Designing a minibinder for a ParE-like toxin

The target is the ParE-like toxin of a type II ParDE toxin-antitoxin system from Halanaerobium congolense: MKLKFHPEVKNDIDNLDGSVKPRLKSTLNKIKRSPELGKPLGNKSGIDLSGCLKIYFYRKKYRVVYQIMNEKEVMVWSVV

The starting design is a minibinder of 92 residues: QEELEDEDGLTRDEFVAGVFVLIVRKFDAALKITGSKKKALKRIKGFVKNIFSKVKKSKYYSGNKSIAEELKKKLRRSLNLDDDDEWFLEGL

The two are predicted to dock like this:
Amino acid sequence: MKLKFHPEVKNDIDNLDGSVKPRLKSTLNKIKRSPELGKPLGNKSGIDLSGCLKIYFYRKKYRVVYQIMNEKEVMVWSVV
Amino acid sequence: QEELEDEDGLTRDEFVAGVFVLIVRKFDAALKITGSKKKALKRIKGFVKNIFSKVKKSKYYSGNKSIAEELKKKLRRSLNLDDDDEWFLEGL
Repeated sequence: MKLKFHPEVKNDIDNLDGSVKPRLKSTLNKIKRSPELGKPLGNKSGIDLSGCLKIYFYRKKYRVVYQIMNEKEVMVWSVV
Repeated sequence: QEELEDEDGLTRDEFVAGVFVLIVRKFDAALKITGSKKKALKRIKGFVKNIFSKVKKSKYYSGNKSIAEELKKKLRRSLNLDDDDEWFLEGL
């Protein structure tokens, strides 16, 4: 799978401490290999957000929010 | 206490991200069908209005500082909204 990064996520990544970035890189590689392993955001406030997935990293302090766009591409939307 | 918020599923930022994605994908589909930004915006306005109504009723909404305004800013950038498109955001 090819990872694409939405422009809104750039500041998220740039603001991470240097100690977190290796774990983010590892997590992004996991998403690239096995994007189906993420947890759906689910249904909140009557809005179905299950098209987006999340994977926690760094002792569950952070997560990557992403979406499988097609059979070849994953869009990374947020790191929070 | 950040760990407890993570365990309970959605934080405010995750919710905003998810809602933004939903609207952008709806717009992209409408743009593909209509071939025109203005027609696409017209086509999805009802859907977007309904979504913002639910956002304003969510636990994430705070009266003085709203995720609705954050979403509008994101949408202006991502949908390339210009001055002629501001009607789309009216009432949201």

The site on the target spans a strand surface that includes K54, R63, V65, Q67, W77 and V80, a loop stretch from L41 to C52, and H6 and E8 near the N-terminus. The binder meets it mainly with its opening loop and helix 1, with helices 2 and 4 at the edges. All structures here are computed, and each effect on binding is a judgment from a model's assessment of the interface, with nothing measured. Every variant is made from, and compared with, the best design so far, called the working design.

Problem: What happens when the binder takes K54L in helix 2 and K74M in helix 4?

Solution: The result is a predicted loss. The binder's K54 hydrogen bonds to the backbone of target G46 and lies against I47; leucine keeps only the I47 contact. Methionine at 74 cannot make lysine's salt bridge with target E8. Either missing polar contact could be responsible.

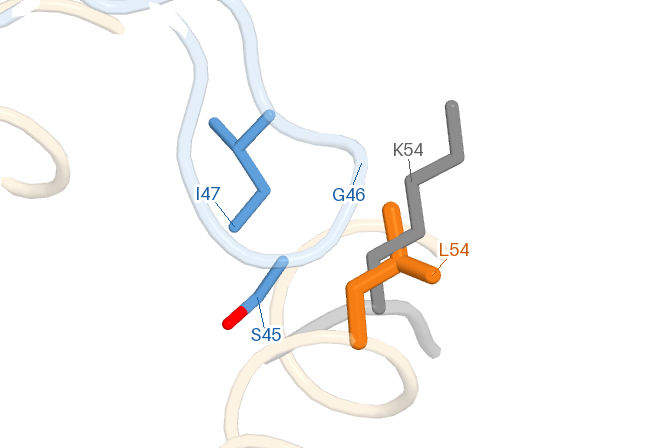
K54L beside target S45, G46 and I47, with the old side chain gray, the new one orange and target residues blue. These views use one predicted model apiece and draw its polar contacts as dashes; some don't hold up in repeat predictions, and the text doesn't count them.

Problem: How does the starting design fare with R25N in helix 1 and Y60F in helix 3?

Solution: It makes a predicted gain, and this variant becomes the working design. Where arginine only rests against target Q67, asparagine hydrogen bonds to it, amide to amide. F60 settles against target K44, which tyrosine only grazes, and binder A17 now meets target V65. Both substitutions may contribute.

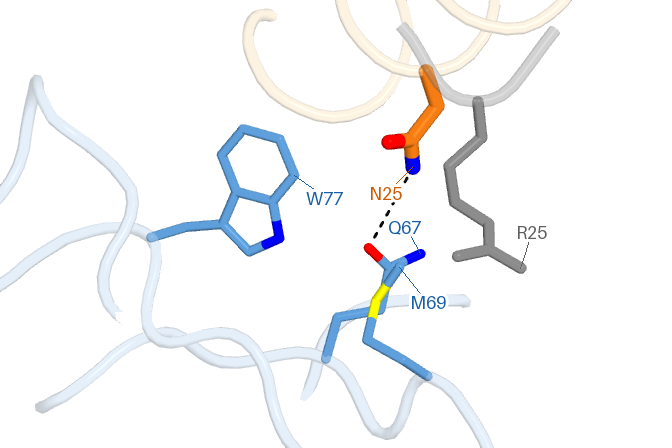
R25N with target Q67, M69 and W77.

Problem: What follows from D6G in the opening loop and S78Q in helix 4?

Solution: A predicted loss follows. Q78 reaches far enough to hydrogen bond with target H6, but glycine gives up aspartate's faint contact with target K44, and binder F20 parts from target E8. A new hydrogen bond need not improve the whole interface.

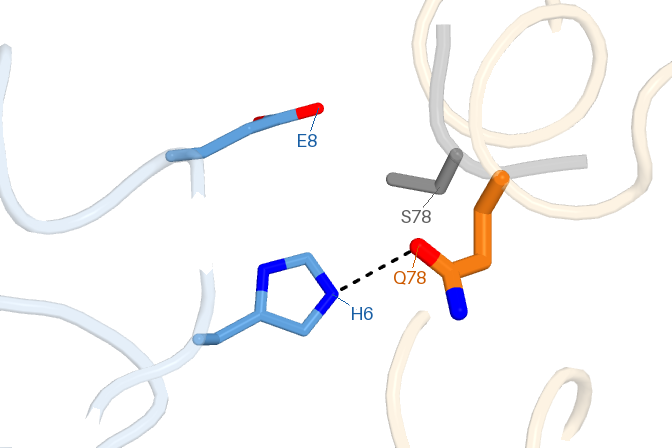
S78Q with target H6 and E8.

Problem: What do D8V in the opening loop and F20S in helix 1 do?

Solution: They bring a predicted loss. D8 forms a salt bridge with target K44, and the F20 ring lies against target H6, E8 and W77. Neither replacement stays in contact, plausibly because valine has no charge and serine little surface.

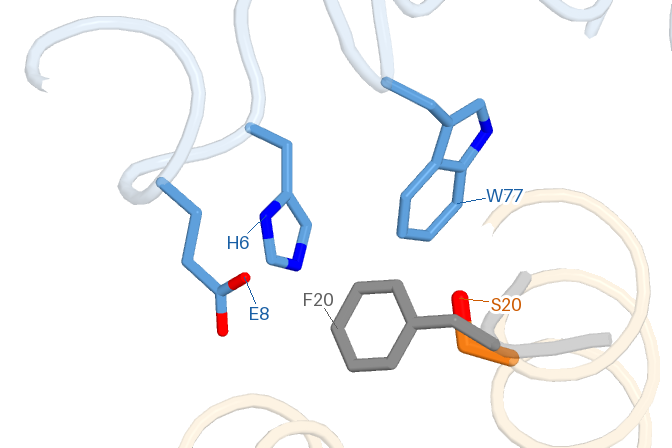
F20S with target H6, E8 and W77.

Problem: Where do F20L and N25R, both in helix 1, leave the design?

Solution: They leave it with a large predicted loss. Leucine is hydrophobic, yet it only brushes target E8 and loses H6 and W77. Arginine returns to resting on target Q67 without a hydrogen bond. Since the starting design also has R25, the missing ring is a reasonable suspect, though unproven.

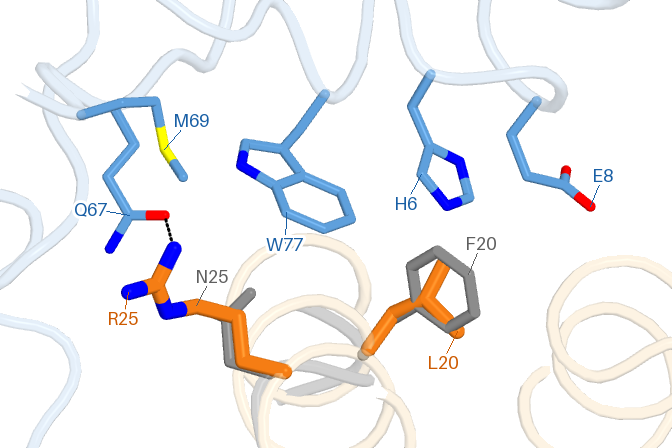
F20L and N25R with target H6, E8, Q67, M69 and W77.

Problem: What is the effect of I51L in helix 2 with K74H in helix 4?

Solution: The effect is a predicted loss. Leucine touches target I47 as isoleucine does, while histidine turns the salt bridge with target E8 into a hydrogen bond. Histidine is mostly uncharged at neutral pH, so this result and the one with K74M both fit a preference for positive charge here.

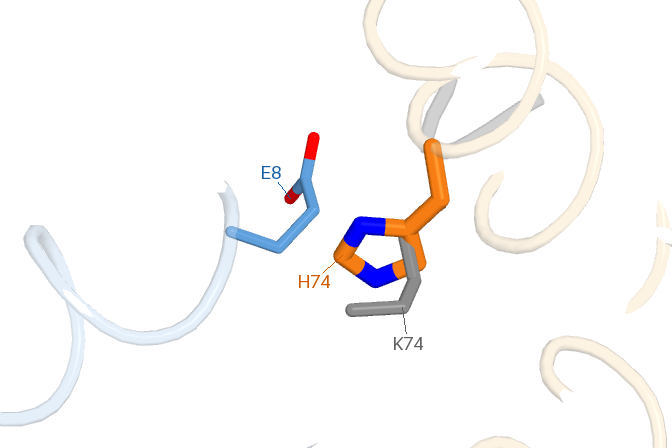
K74H with target E8.

Problem: How do L10M in the opening loop and V21A in helix 1 turn out?

Solution: This pair gives a predicted gain and is carried forward. Flexible methionine keeps leucine's contacts with target L41 and K44 and also reaches L49. Alanine loses target C52 but retains W77, and binder V19 now meets L49 too. Better coverage of that hydrophobic target residue may explain the gain.

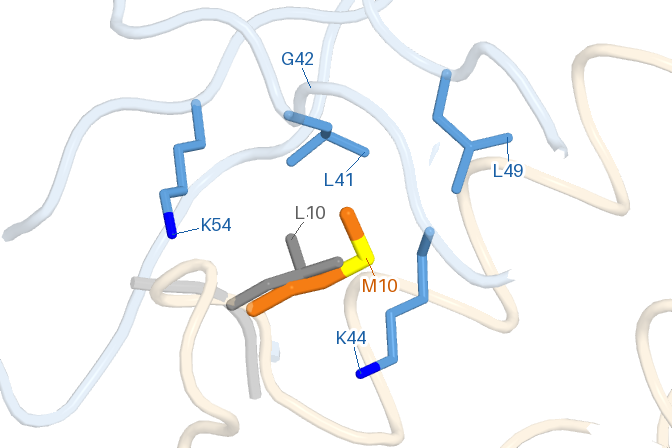
L10M with target L41, G42, K44, L49 and K54.

Problem: What comes of D6Q in the opening loop and F60L in helix 3?

Solution: Predicted binding is essentially unchanged, so the working design stays. Glutamine drops the salt bridge that D6 now makes with target K44, while leucine lies against K44 as phenylalanine does. New contacts from binder F15 and S58 to target S45 may compensate.

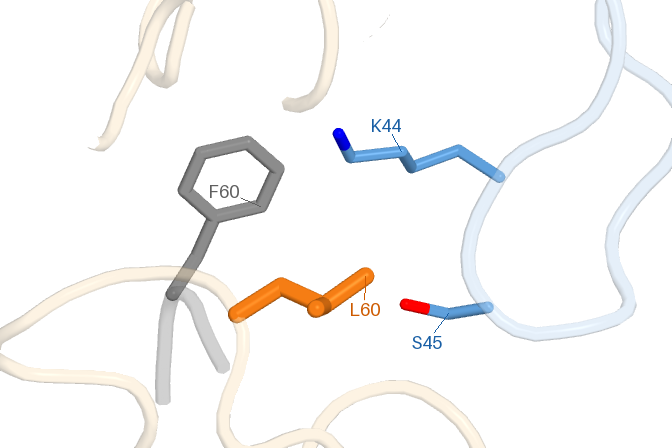
F60L with target K44 and S45, the old binder laid onto the new pose.

Problem: What happens with E14P in helix 1, K54V in helix 2 and R77S in helix 4?

Solution: The variant shows a predicted loss. Proline removes the salt bridges from E14 to target K54 and R63, and serine removes the one from R77 to target E8. Valine touches target S45 and I47 but cannot hydrogen bond to G46. Binder G9 also loses its backbone bond to target K54, so no single cause stands out.

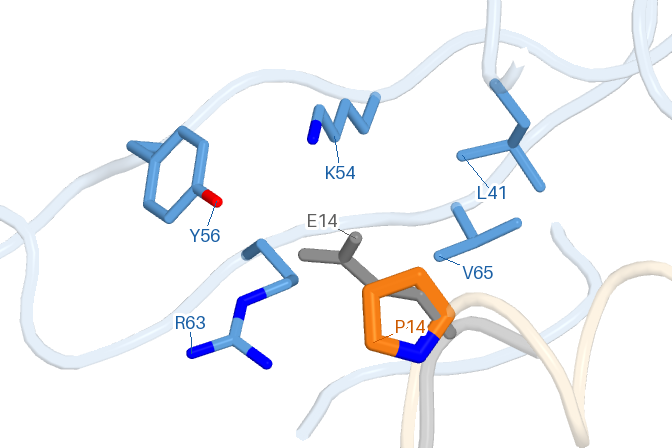
E14P with target L41, K54, Y56, R63 and V65.

Problem: How does the design respond to G9W in the opening loop with F20M and N25W in helix 1?

Solution: It suffers a large predicted loss. Tryptophan at 9 loses glycine's backbone hydrogen bond to target K54, perhaps by reshaping the loop. M20 only skims target W77, and W25 exchanges asparagine's contacts with target Q67 and W77 for one with M69.

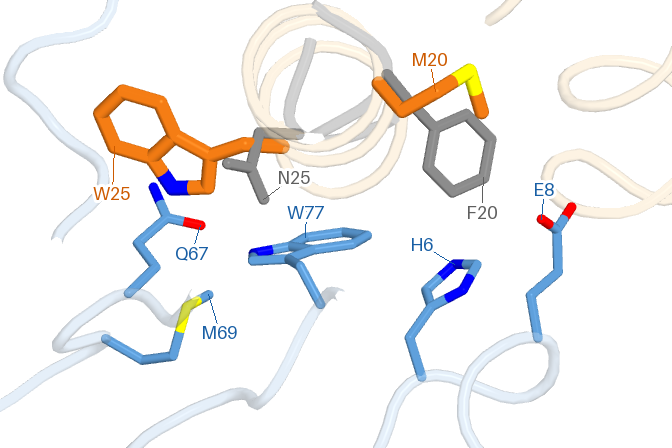
F20M and N25W with target H6, E8, Q67, M69 and W77.

Problem: What results from E3A in the opening loop and F20H in helix 1?

Solution: There is no clear predicted change, and neither is kept. E3 has only a fleeting contact with target R63 to lose. Histidine lets go of target H6 and E8 but stays against W77, unlike serine, leucine or methionine. This suggests that a flat aromatic ring is what position 20 needs.

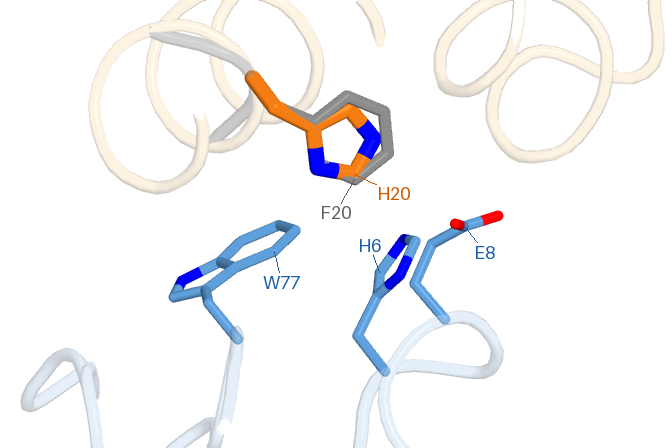
F20H with target H6, E8 and W77.

Problem: What do the neighbouring substitutions D13S and E14D in helix 1 do?

Solution: They yield a predicted gain, giving a new working design. Serine keeps the contact with target V80 while removing a charge beside that hydrophobic side chain. The shorter acid at 14 preserves the salt bridges to target K54 and R63 and now touches L41. Binder E7 also pairs with target K44, and binder T11 hydrogen bonds to R63, so the loop may sit better.

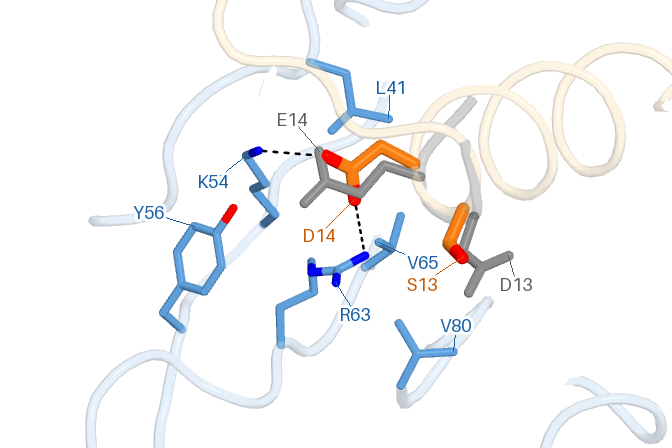
E14D and D13S with target L41, K54, Y56, R63, V65 and V80.

Problem: How do G9H in the opening loop and F60N in helix 3 fare?

Solution: The outcome is a predicted loss. N60 stays against target K44 and adds a hydrogen bond to S45. However, H9 loses the backbone bond to target K54, and binder E3 and E5 lose their polar links to target R63, K54 and Y56. As with G9W, the loop may depend on glycine's flexibility.

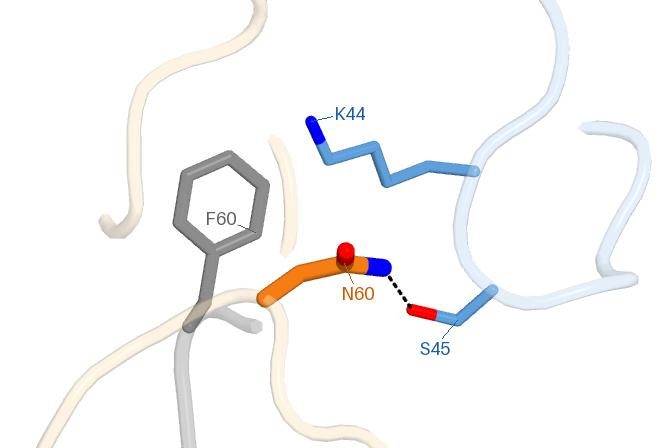
F60N with target K44 and S45.

Problem: What is the effect of E3M in the opening loop with F20T in helix 1?

Solution: The predicted loss is large. Methionine removes the salt bridge E3 now makes with target R63, and binder E7 separates from target K44. Threonine leaves target H6 and E8 and hardly reaches W77, again fitting the need for a ring.

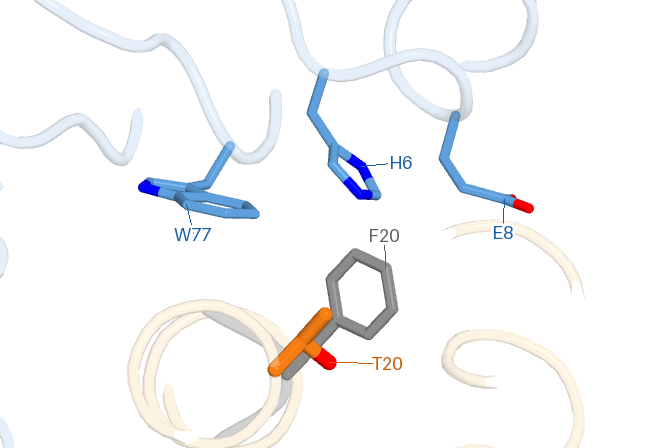
F20T with target H6, E8 and W77.

Problem: What follows from A17N and L22Y in helix 1 with S58D in the loop before helix 3?

Solution: A large predicted loss follows. N17 trades alanine's contact with target V65 for a hydrogen bond to target S78, Y22 leans on target I47, and D58 hydrogen bonds to target S45. Meanwhile binder E5 and D8 lose salt bridges to target K54 and K44. Asparagine may suit the hydrophobic V65 poorly, but the contacts do not readily explain so large a drop.

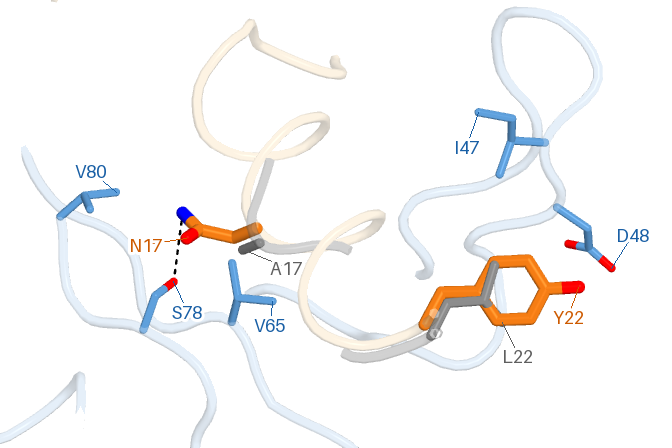
A17N and L22Y with target I47, D48, V65, S78 and V80.

Problem: What comes of E2N in the opening loop, G18A in helix 1 and K59S in helix 3?

Solution: A predicted gain comes of them, and all three enter the working design. Alanine, which favors helices more than glycine does, sets its methyl group against target L49 and C52. S59 hydrogen bonds to target K44, where lysine offers only a like charge. N2 loses a marginal contact with target K61, and the loop's polar contacts rearrange. The credit cannot be divided.

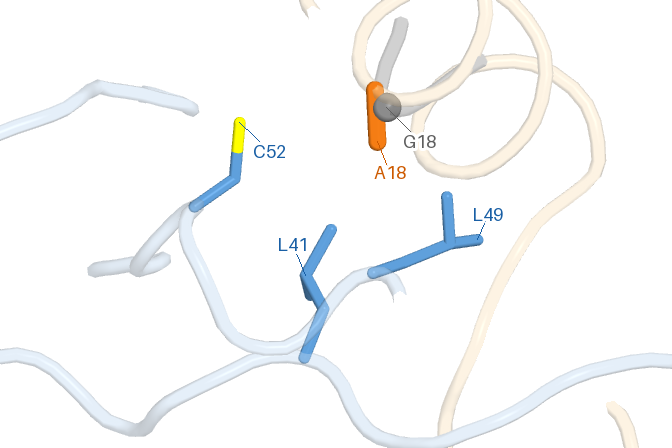
G18A with target L41, L49 and C52.

Problem: What happens with K54N in helix 2, K73N in helix 4 and D82S in the following loop?

Solution: Predicted binding stays about level, and the variant is set aside. Positions 73 and 82 have no lasting target contact before or after. N54 keeps target I47 but loses the hydrogen bond to G46, suggesting that this bond is dispensable and that the earlier losses with K54L and K54V may have other causes.

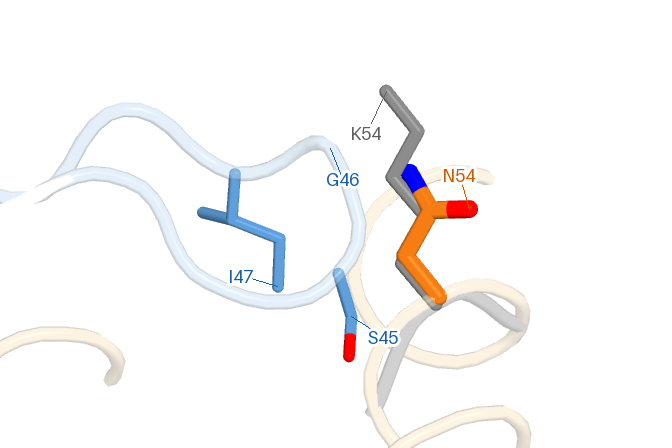
K54N with target S45, G46 and I47.

The best design overall carries E2N, L10M, D13S, E14D, G18A, V21A, R25N, K59S and Y60F. Its interface is modelled with confidence and shows a large predicted gain over the start: QNELEDEDGMTRSDFVAAVFALIVNKFDAALKITGSKKKALKRIKGFVKNIFSKVKKSSFYSGNKSIAEELKKKLRRSLNLDDDDEWFLEGL

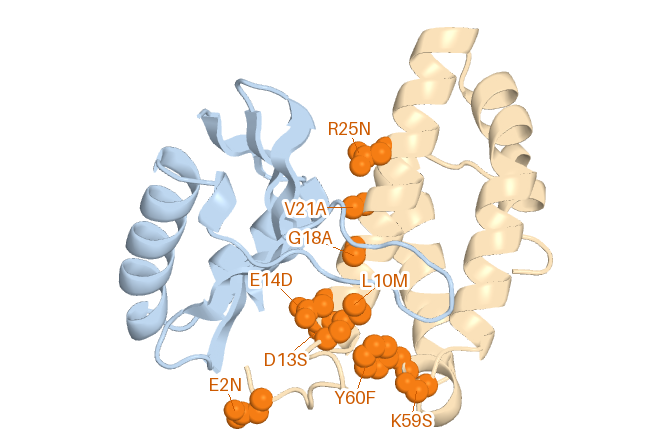
The final complex, with the target pale blue, the binder pale orange and side chains that differ from the start as orange spheres.

What this target wants must be inferred with care, since every variant combines substitutions. The predictions favor an aromatic ring at binder position 20, against target W77 and ideally H6 and E8. They favor hydrophobic cover for target L49 from binder M10, F15, A18 and V19, small side chains at 17 and 21, and I51 against target I47.

Around this core, they favor an acid at binder position 14 for target R63, asparagine at 25 for target Q67, and positive charges at 74 and 77 for target E8. Glycine at 9 suits the loop's backbone bond to target K54, while serine at 59 and phenylalanine or leucine at 60 suit target K44. The predictions argue against non-aromatic residues at 20, bulk at 9 and removing the charges that face target E8, and against trusting a new hydrogen bond that arrives at the expense of existing contacts.